# Antibody substitutions against a Dactylosporangium cupin

The target is a cupin from Dactylosporangium: MRRIDATLTDLPNDSRLTGSVSGLHLAPPEDPQLHAYVVSFDAGGRTAWHAHERGQLLICTDGFGYVGTRDGHLIELKSGVSVWTDPGEEHWHGAGPQSTMTHVAVQTETPGSDSVRWLEPVASNPWDVQR

Starting antibody Fv, numbered sequentially along each chain: VH: DVQLQESGPSLVKPSQTLSLTCSVTGDLVKAGAWSWIRKFPGNRLEYMGFVAGSGYADYNPSLKSRISITRDTSKNQYYLDLNSVTTEDTATYYCANFFLTYWGQGTLVTVSA VL: DIVLTQSPATLSVTPGNSVSLSCRASQSVDKNLHWYQQKSHESPRLLIKYASKLASGIPSRFSGSGSGTDFTLSINSVETEDFGMYFCQQDYSEPLTFGGGTKLEIK

Modelled complex:
């Protein structure tokens, strides 16, 4: 048993992320199949569209944000809310327009394969498609 | 490790439903997403779609009106159903995982009267 | 749909020489471009993922480069086992699409 001692670092501003985003990889090196991340988004910060072969668990620990799918469905993230996205389901997640948001992301990787398919950036104001 | 194997008829008549099975070993169908791809005569590859272990599925828009991809997690299998086939559906059909890393051996299906 | 155009359609090479295969996308696919090899009577085999990342178990004589619309697969010192079909594939935009292929054959 050991404590994971690390701090969030700013993530590169590339096609995978919009706005200011910081992160930390938590997965222990002994299990290359397990991936866990702490991700913190500044207001309006968000991921691109993406999918995970084995699904993704999101656990919001602070702030306010959203998870959205291609059919326009939105789930509000706030402290204590958990969301499961299905294997292959295209989704995005990030902070709302006026709040930061921090979540843990957990997923697994198929041996010899990949963990995530990254797609196009999410357009401005994705929360405006809420129903 | 992960192995996929296609099975089903090699000959189907026009207007019928083409039905194939993919058997998966070395991984659980319920834990992932699983694809079908076909290769036409002349080496053209077409991605057909996938099904998740949960039953969530998504399809190539060109096939959406006549395709169904389903699974049975208790048998560790997933399935392709392609309705209203024509001779233009003659192809080698492959099953694969979501990232197209692991492929089955392929099965030739001929659509002929 | 994103069209992937591979060139040349056929490439003849003497073993030991190096070659480059081209794939062009009709619109940007960022780095979501993957390369497969398919030999006669075999299933496709992943060579390169995300434009430049070597897949597990693939010899280092294979390499990939490019981003956006123009991509290259390079084979340094072609071996007799490398002859066959090569396909590019994009997964940036639905539907996932494949290139028409390049046949690598002995000169």
């Amino acid at each position: 048993m050991r404590r994971i001692d690390a701090t969030l670092t700013d993530l590169p501003n590339d096609s995978r992320l919009t706005g200011s985003v910081s992160g930390l990889h938590l997965a222990p090196p002994e299990d290359p199949q397990l991936h866990a991340y702490v991700v913190s988004f500044d207001a309006g910060g968000r991921t691109a569209w993406h999918a995970h072969e084995r699904g993704q668990l999101l656990i919001c620990t602070d702030g306010f944000g959203y998870v959205g799918t291609r059919d326009g469905h939105l789930i509000e993230l706030k402290s204590g809310v958990s969301v499961w996205t299905d294997p292959g389901e295209e989704h995005w997640h990030g902070a709302g327009p006026q709040s930061t948001m921090t979540h843990v992301a957990v997923q697994t990787e198929t041996p010899g394969s990949d963990s995530v398919r990254w797609l196009e950036p999410v357009a401005s104001n994705p929360w405006d498609v809420q129903r | 490790d992960v192995q996929l194997q296609e099975s089903g008829p090699s000959l189907v008549k026009p207007s019928q439903t083409l039905s194939l099975t993919c058997s998966v070993t070395g991984d659980l169908v319920k834990a992932g997403a699983w694809s079908w791809i076909r290769k036409f005569p002349g080496n053209r590859l077409e991605y057909m779609g996938f099904v998740a272990g949960s039953g969530y599925a998504d399809y190539n828009p060109s096939l959406k009106s006549r395709i169904s991809i389903t699974r049975d997690t208790s048998k560790n299998q997933y399935y392709l159903d392609l309705n209203s086939v024509t001779t233009e559906d003659t192809a080698t059909y492959y099953c694969a995982n979501f990232f197209l890393t692991y492929w089955g051996q392929g099965t030739l299906v001929t659509v002929s009267a | 749909d994103i069209v992937l155009t591979q060139s040349p359609a056929t490439l003849s090479v003497t073993p030991g020489n190096s070659v480059s295969l081209s794939c062009r996308a009709s619109q940007s696919v960022d780095k979501n471009l993957h390369w497969y090899q398919q030999k006669s009577h075999e299933s496709p085999r992943l060579l390169i993922k995300y434009a430049s990342k070597l897949a597990s178990g693939i010899p280092s004589r294979f390499s990939g480069s490019g981003s956006g619309t123009d991509f290259t697969l390079s084979i340094n010192s072609v071996e007799t086992e490398d002859f066959g079909m090569y396909f590019c594939q994009q997964d940036y935009s639905e539907p996932l699409t494949f290139g028409g292929g390049t046949k690598l054959e002995i000169k």

All structures and outcomes here are computed predictions about the interface, not measurements.

## 1. Heavy Gly32Ser/Ser54Glu

Q: Is heavy Gly32Ser/Ser54Glu predicted to make the antibody less effective at binding?

A: Yes, far less effective. Originally, heavy Gly32 in CDR-H1 grazes target Glu53, Arg54 and Pro87, while heavy Ser54 in CDR-H2 hydrogen-bonds to target Asp86. The mutant has no reliable placement. Glutamate may repel Asp86, or serine may crowd the glycine site, but neither substitution is isolated.

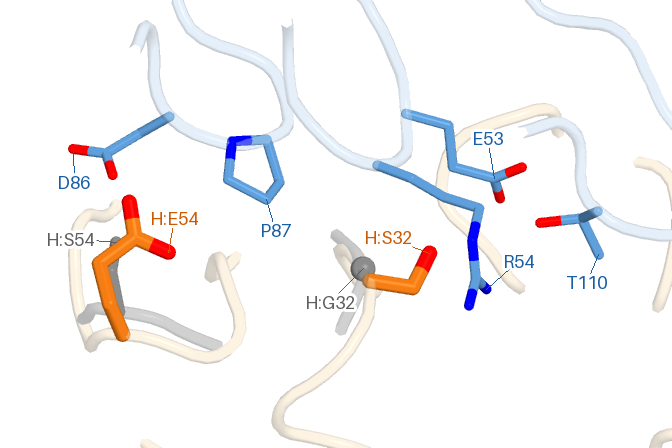
Heavy Gly32Ser/Ser54Glu is overlaid on the earlier pose, with old side chains gray, new ones orange, and target Glu53, Arg54, Asp86 and Pro87 blue. Each close-up shows one of several predicted models, with close polar atoms joined by dashes; the text follows the consensus of the predictions, so the two can differ.

## 2. Heavy Phe99His

Q: Is heavy Phe99His likely to gain or lose affinity?

A: It is likely to lose a great deal. Heavy Phe99 in CDR-H3 rests against target Glu53 and the stretch from Asp114 to Arg117. With histidine, no convincing complex emerges, perhaps because a smaller, more polar ring cannot reproduce that broad packing.

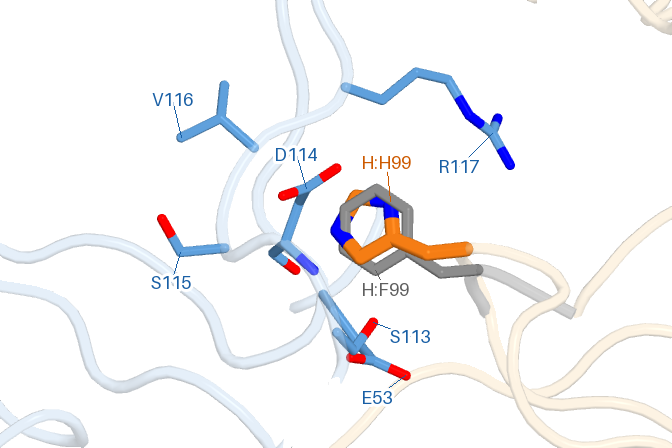
Heavy Phe99His is shown with target Glu53 and Ser113 through Arg117.

## 3. Heavy Ala33Asn

Q: Would heavy Ala33Asn be a stronger or weaker candidate?

A: Much weaker, by prediction. Heavy Ala33 in CDR-H1 sits against target Pro87 and forms a backbone-to-backbone hydrogen bond with target Glu53. The mutant's binding mode is uncertain. Such closely approaching backbones may leave room for little more than a methyl group.

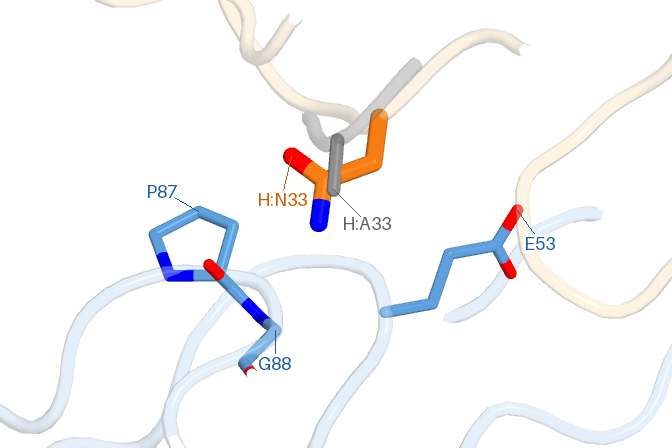
Heavy Ala33Asn appears beside target Glu53, Pro87 and Gly88.

## 4. Heavy Tyr102His/light Asn32Ser

Q: What is the predicted consequence of heavy Tyr102His/light Asn32Ser for target engagement?

A: Probably far weaker engagement. Both original residues hydrogen-bond to the target backbone, heavy Tyr102 in CDR-H3 at Pro111 and light Asn32 in CDR-L1 at Trp118. The mutant cannot be placed confidently. The shorter replacements may fail to reach the target, and either could be responsible.

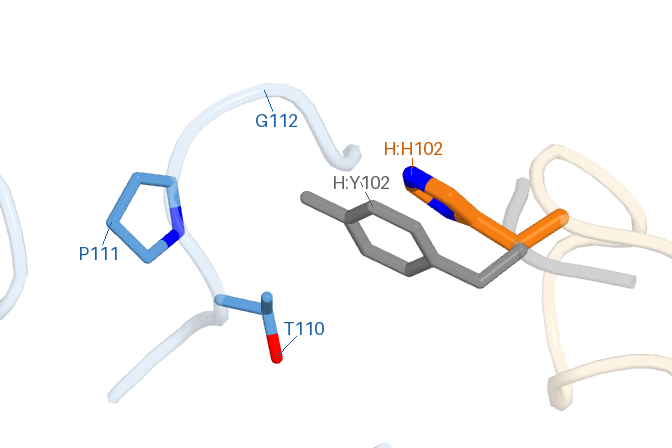
Heavy Tyr102His is shown with target Thr110, Pro111 and Gly112.

## 5. Heavy Ala33Tyr/Phe99Tyr

Q: Is heavy Ala33Tyr/Phe99Tyr worth synthesizing for tighter binding?

A: No, it is expected to bind far worse. One substitution puts a large ring where heavy Ala33 meets target Pro87, and the other adds a hydroxyl to the extensively packed heavy Phe99. No dependable pose results. Crowding is plausible at either site.

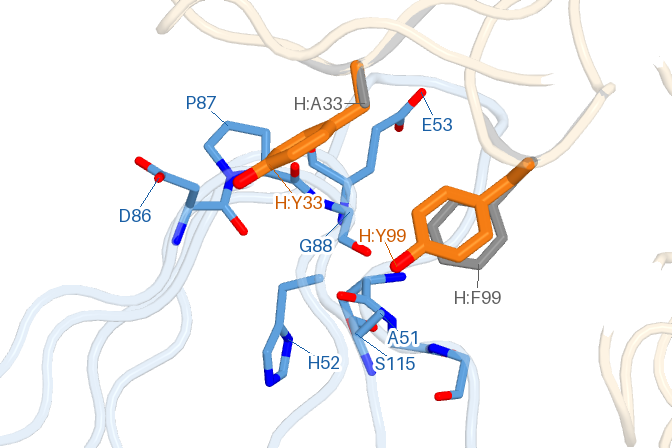
Heavy Ala33Tyr/Phe99Tyr is overlaid on the earlier pose with target Glu53, Pro87, Val116 and Arg117.

## 6. Heavy Phe98Lys

Q: How does heavy Phe98Lys affect modelled binding?

A: Very unfavorably. Heavy Phe98 in CDR-H3 nestles among target Ala51, Glu53, Gly88 and Arg117, with backbone hydrogen bonding to Glu53 and Arg117. The mutant finds no clear placement. Lysine probably fills this space poorly and brings an unwelcome positive charge toward Arg117.

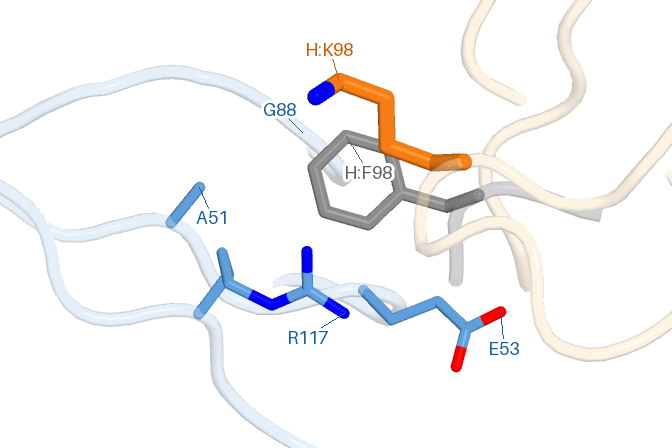
Heavy Phe98Lys appears among target Ala51, Glu53, Gly88 and Arg117.

## 7. Light Asn32Val

Q: Is light Asn32Val predicted to make binding less effective?

A: Yes, much less effective. Valine's side chain cannot replace the hydrogen bond from light Asn32 to the backbone of target Trp118, and the complex becomes uncertain. The amide's reach and polarity seem important, which also fits the serine in mutant 4. The starting sequence remains the best design so far.

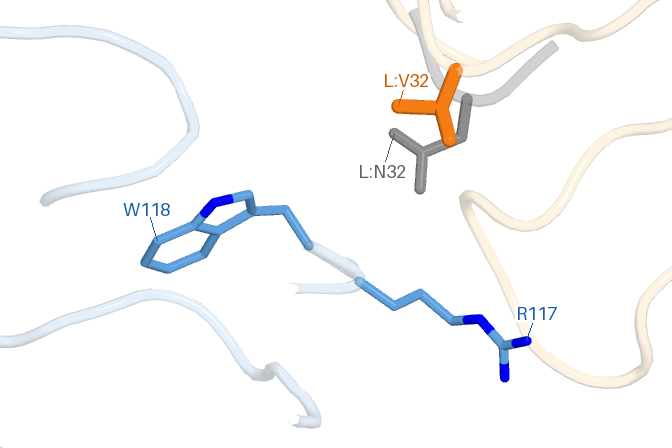
Light Asn32Val is shown beside target Arg117 and Trp118.

## 8. Heavy Asp27Gln/Tyr102Phe

Q: Is heavy Asp27Gln/Tyr102Phe likely to gain or lose affinity?

A: It is likely to gain, and both substitutions carry forward. In CDR-H1, heavy Asp27 forms a salt bridge with target Arg54, whereas glutamine only brushes Arg54 and Thr110. Heavy Phe102 trades tyrosine's hydrogen bond to target Pro111 for packing against Gly112 and Ser113. Both polar interactions thus appear dispensable. The new packing may help, but neither substitution can take the credit alone.

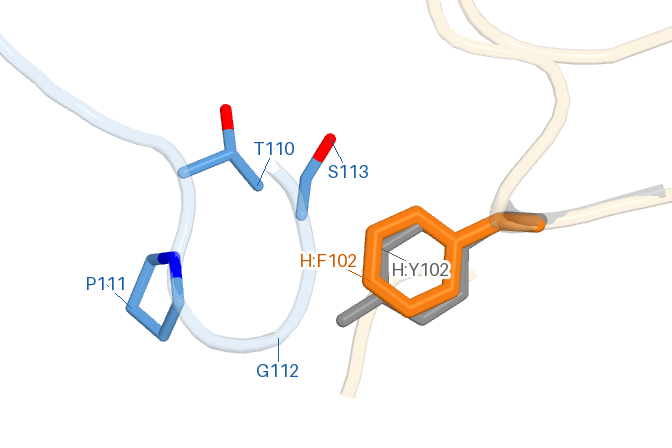
Heavy Tyr102Phe appears with target Thr110 through Ser113.

## 9. Light Tyr92Asp

Q: Would light Tyr92Asp be a stronger or weaker candidate than the best design so far?

A: Far weaker, the prediction suggests. Light Tyr92 in CDR-L3 lies against target Leu119 and Glu120, and aspartate leaves no trustworthy pose. It probably sacrifices the ring's packing while repelling Glu120.

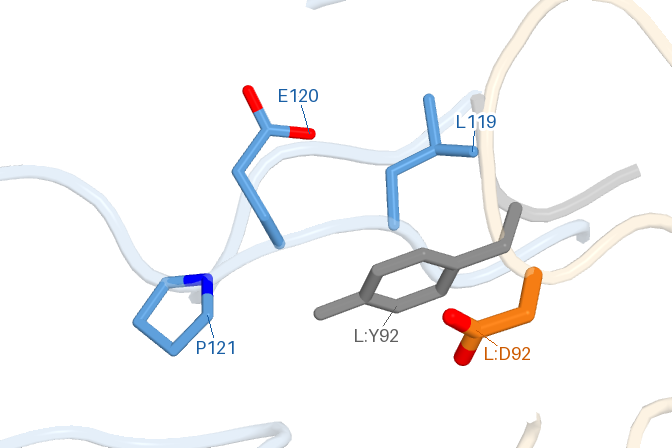
Light Tyr92Asp is shown with target Leu119, Glu120 and Pro121.

## 10. Heavy Thr101Glu/light Glu94Tyr

Q: What is heavy Thr101Glu/light Glu94Tyr expected to do to target engagement?

A: Probably weaken it greatly. Heavy Thr101 in CDR-H3 packs against and hydrogen-bonds to target Ser113, while light Glu94 in CDR-L3 sits near the like-charged target Glu90. The mutant's contacts cannot be assigned reliably. Losing threonine's compact fit may outweigh any relief of repulsion, although the tyrosine could also be at fault.

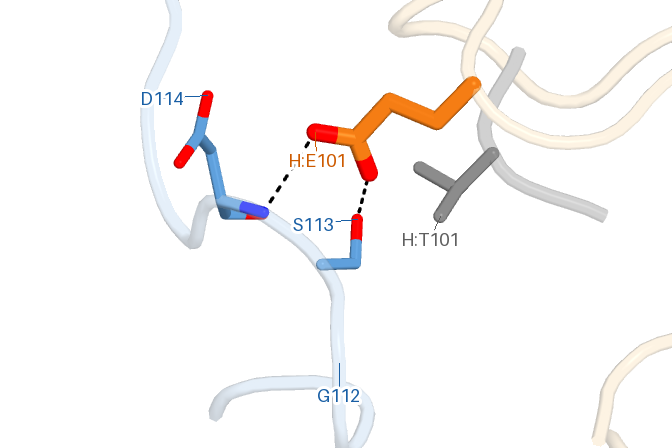
Heavy Thr101Glu appears beside target Gly112, Ser113 and Asp114.

## 11. Light Tyr92Asn

Q: Is light Tyr92Asn worth making if the goal is tighter binding?

A: No, it is predicted to bind worse. Asparagine only skims target Leu119 and Glu120, where tyrosine packs. The loss is smaller than with the similarly sized aspartate, suggesting that removing the ring has one cost and adding negative charge has another.

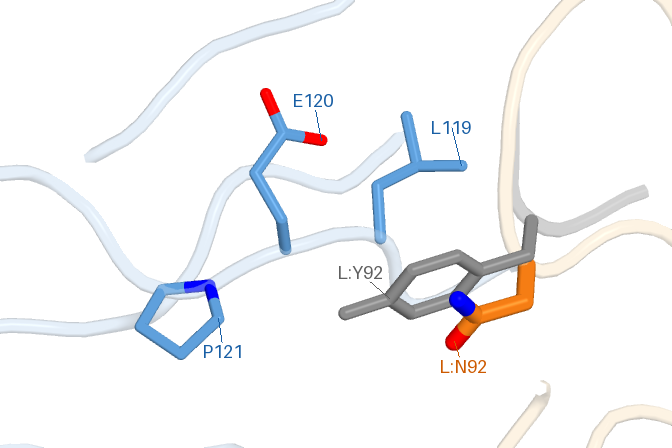
Light Tyr92Asn is shown with target Leu119, Glu120 and Pro121.

## 12. Light Asp91Tyr

Q: What is the computed effect of light Asp91Tyr on binding?

A: It is strongly unfavorable. Light Asp91 in CDR-L3 packs against target Arg117 and forms a salt bridge with it. Tyrosine contacts Arg117 and Trp118, but this apparently cannot replace the charge pairing. Neighboring contacts also change: light Tyr92 leaves target Leu119 for Pro121 and gains a backbone hydrogen bond with Glu120. Light Lys49 and Tyr50 lose their hydrogen bonds to the target backbone at Ser113 and Val116.

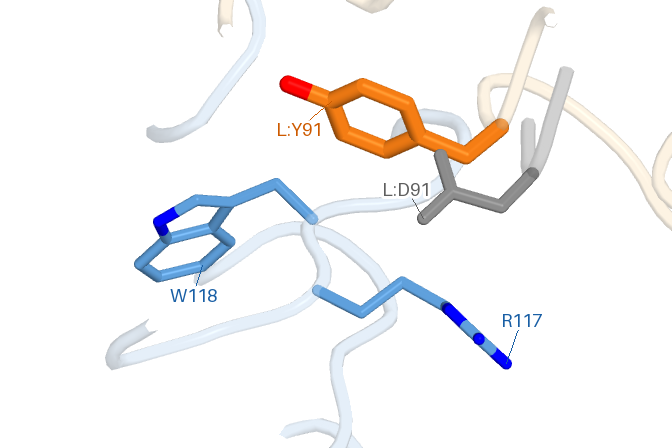
Light Asp91Tyr appears beside target Arg117 and Trp118.

## 13. Light Glu94Lys

Q: Does light Glu94Lys make the antibody less effective in the modelled complex?

A: No, it is predicted to bind more effectively, and it joins the best design so far. Light Glu94 holds a negative charge near target Glu90. Lysine makes only glancing contact there, so the gain probably reflects relief of repulsion more than a new bond. It comes despite light Lys53 now lying near the like-charged target Arg16.

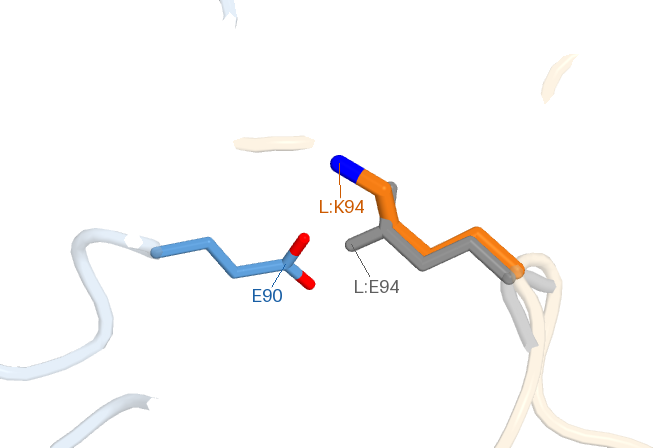
Light Glu94Lys is shown with target Glu90.

## 14. Light Asp91Ser

Q: Is light Asp91Ser expected to gain or lose affinity?

A: It is expected to lose heavily. Serine still touches target Arg117 but forms no salt bridge. Elsewhere, light Lys49 gains a salt bridge with target Asp114, while heavy Asp58 nears the like-charged target Glu90, as it does in mutant 12. Since small and large neutral replacements both fare badly, aspartate's charge is probably what matters.

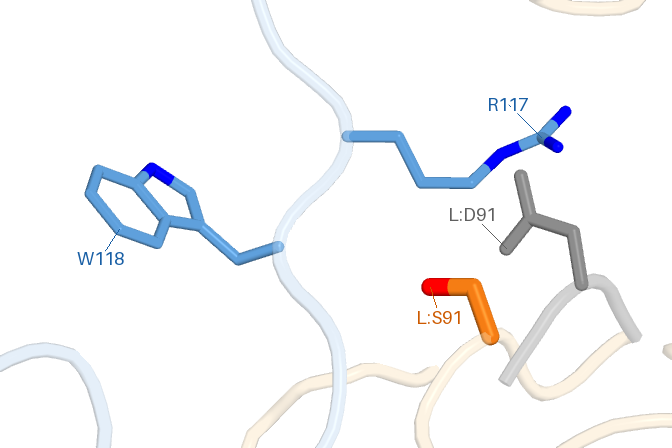
Light Asp91Ser appears with target Arg117 and Trp118.

## 15. Light Tyr50Leu

Q: Would light Tyr50Leu be a stronger or weaker candidate?

A: Stronger, by prediction, and the substitution is kept. Light Tyr50 in CDR-L2 hydrogen-bonds to the backbone of target Val116, whereas leucine has no consistent contact with the target. These contacts do not explain the gain.

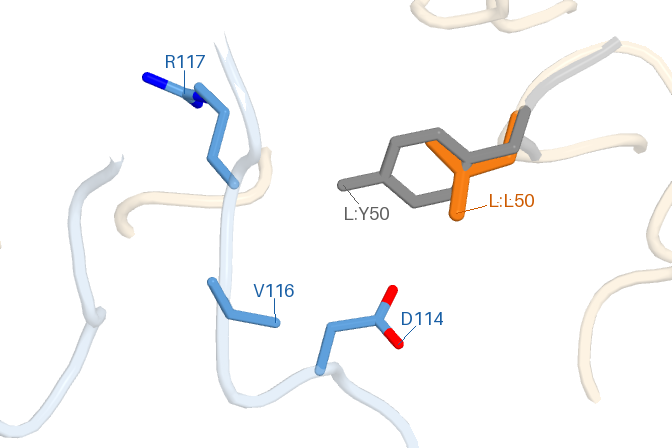
Light Tyr50Leu is shown with target Asp114, Val116 and Arg117.

## The best design overall

Heavy Asp27Gln/Tyr102Phe with light Tyr50Leu/Glu94Lys is predicted to bind far better than the start, through a confidently modelled interface. In this complex, heavy Gln27 packs against and hydrogen-bonds to target Thr110, and heavy Phe102 rests on target Gly112. Light Lys49, a framework residue, forms a salt bridge with target Asp114 and a hydrogen bond to the Ser113 backbone.

Final sequence: VH: DVQLQESGPSLVKPSQTLSLTCSVTGQLVKAGAWSWIRKFPGNRLEYMGFVAGSGYADYNPSLKSRISITRDTSKNQYYLDLNSVTTEDTATYYCANFFLTFWGQGTLVTVSA VL: DIVLTQSPATLSVTPGNSVSLSCRASQSVDKNLHWYQQKSHESPRLLIKLASKLASGIPSRFSGSGSGTDFTLSINSVETEDFGMYFCQQDYSKPLTFGGGTKLEIK

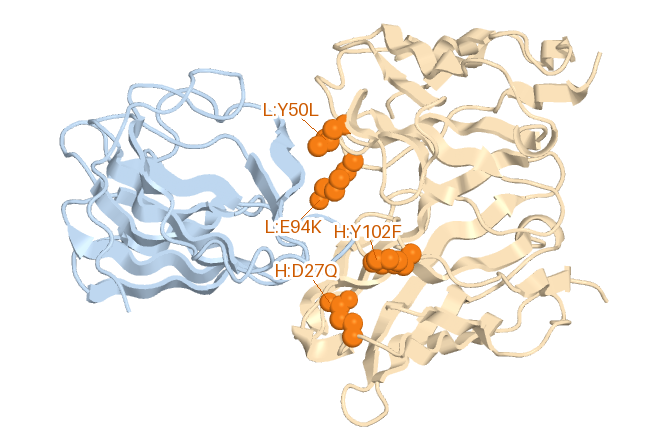
The final complex shows the target in pale blue, the antibody in pale orange and the substituted side chains as orange spheres.

## What this target wants from a binder

The predictions favor a core built around target Glu53 and Arg117, with heavy Phe98 and Phe99 supplying aromatic packing and light Asp91 a negative partner for the arginine. Around it, they favor a small side chain at heavy 33, a hydrogen-bonding amide at light 32 and an aromatic ring at light 92. The short hydroxyl side chains of heavy Ser54 and Thr101 also seem worth keeping, although they change only in double mutants.

Elsewhere, the predictions prefer lysine to glutamate at light 94, leucine to tyrosine at light 50, and heavy Gln27 and Phe102 as a pair. They argue against enlarging heavy Ala33, replacing the core rings with polar or charged groups, neutralizing light Asp91, and placing acids beside target Glu90, Glu120 or possibly Asp86.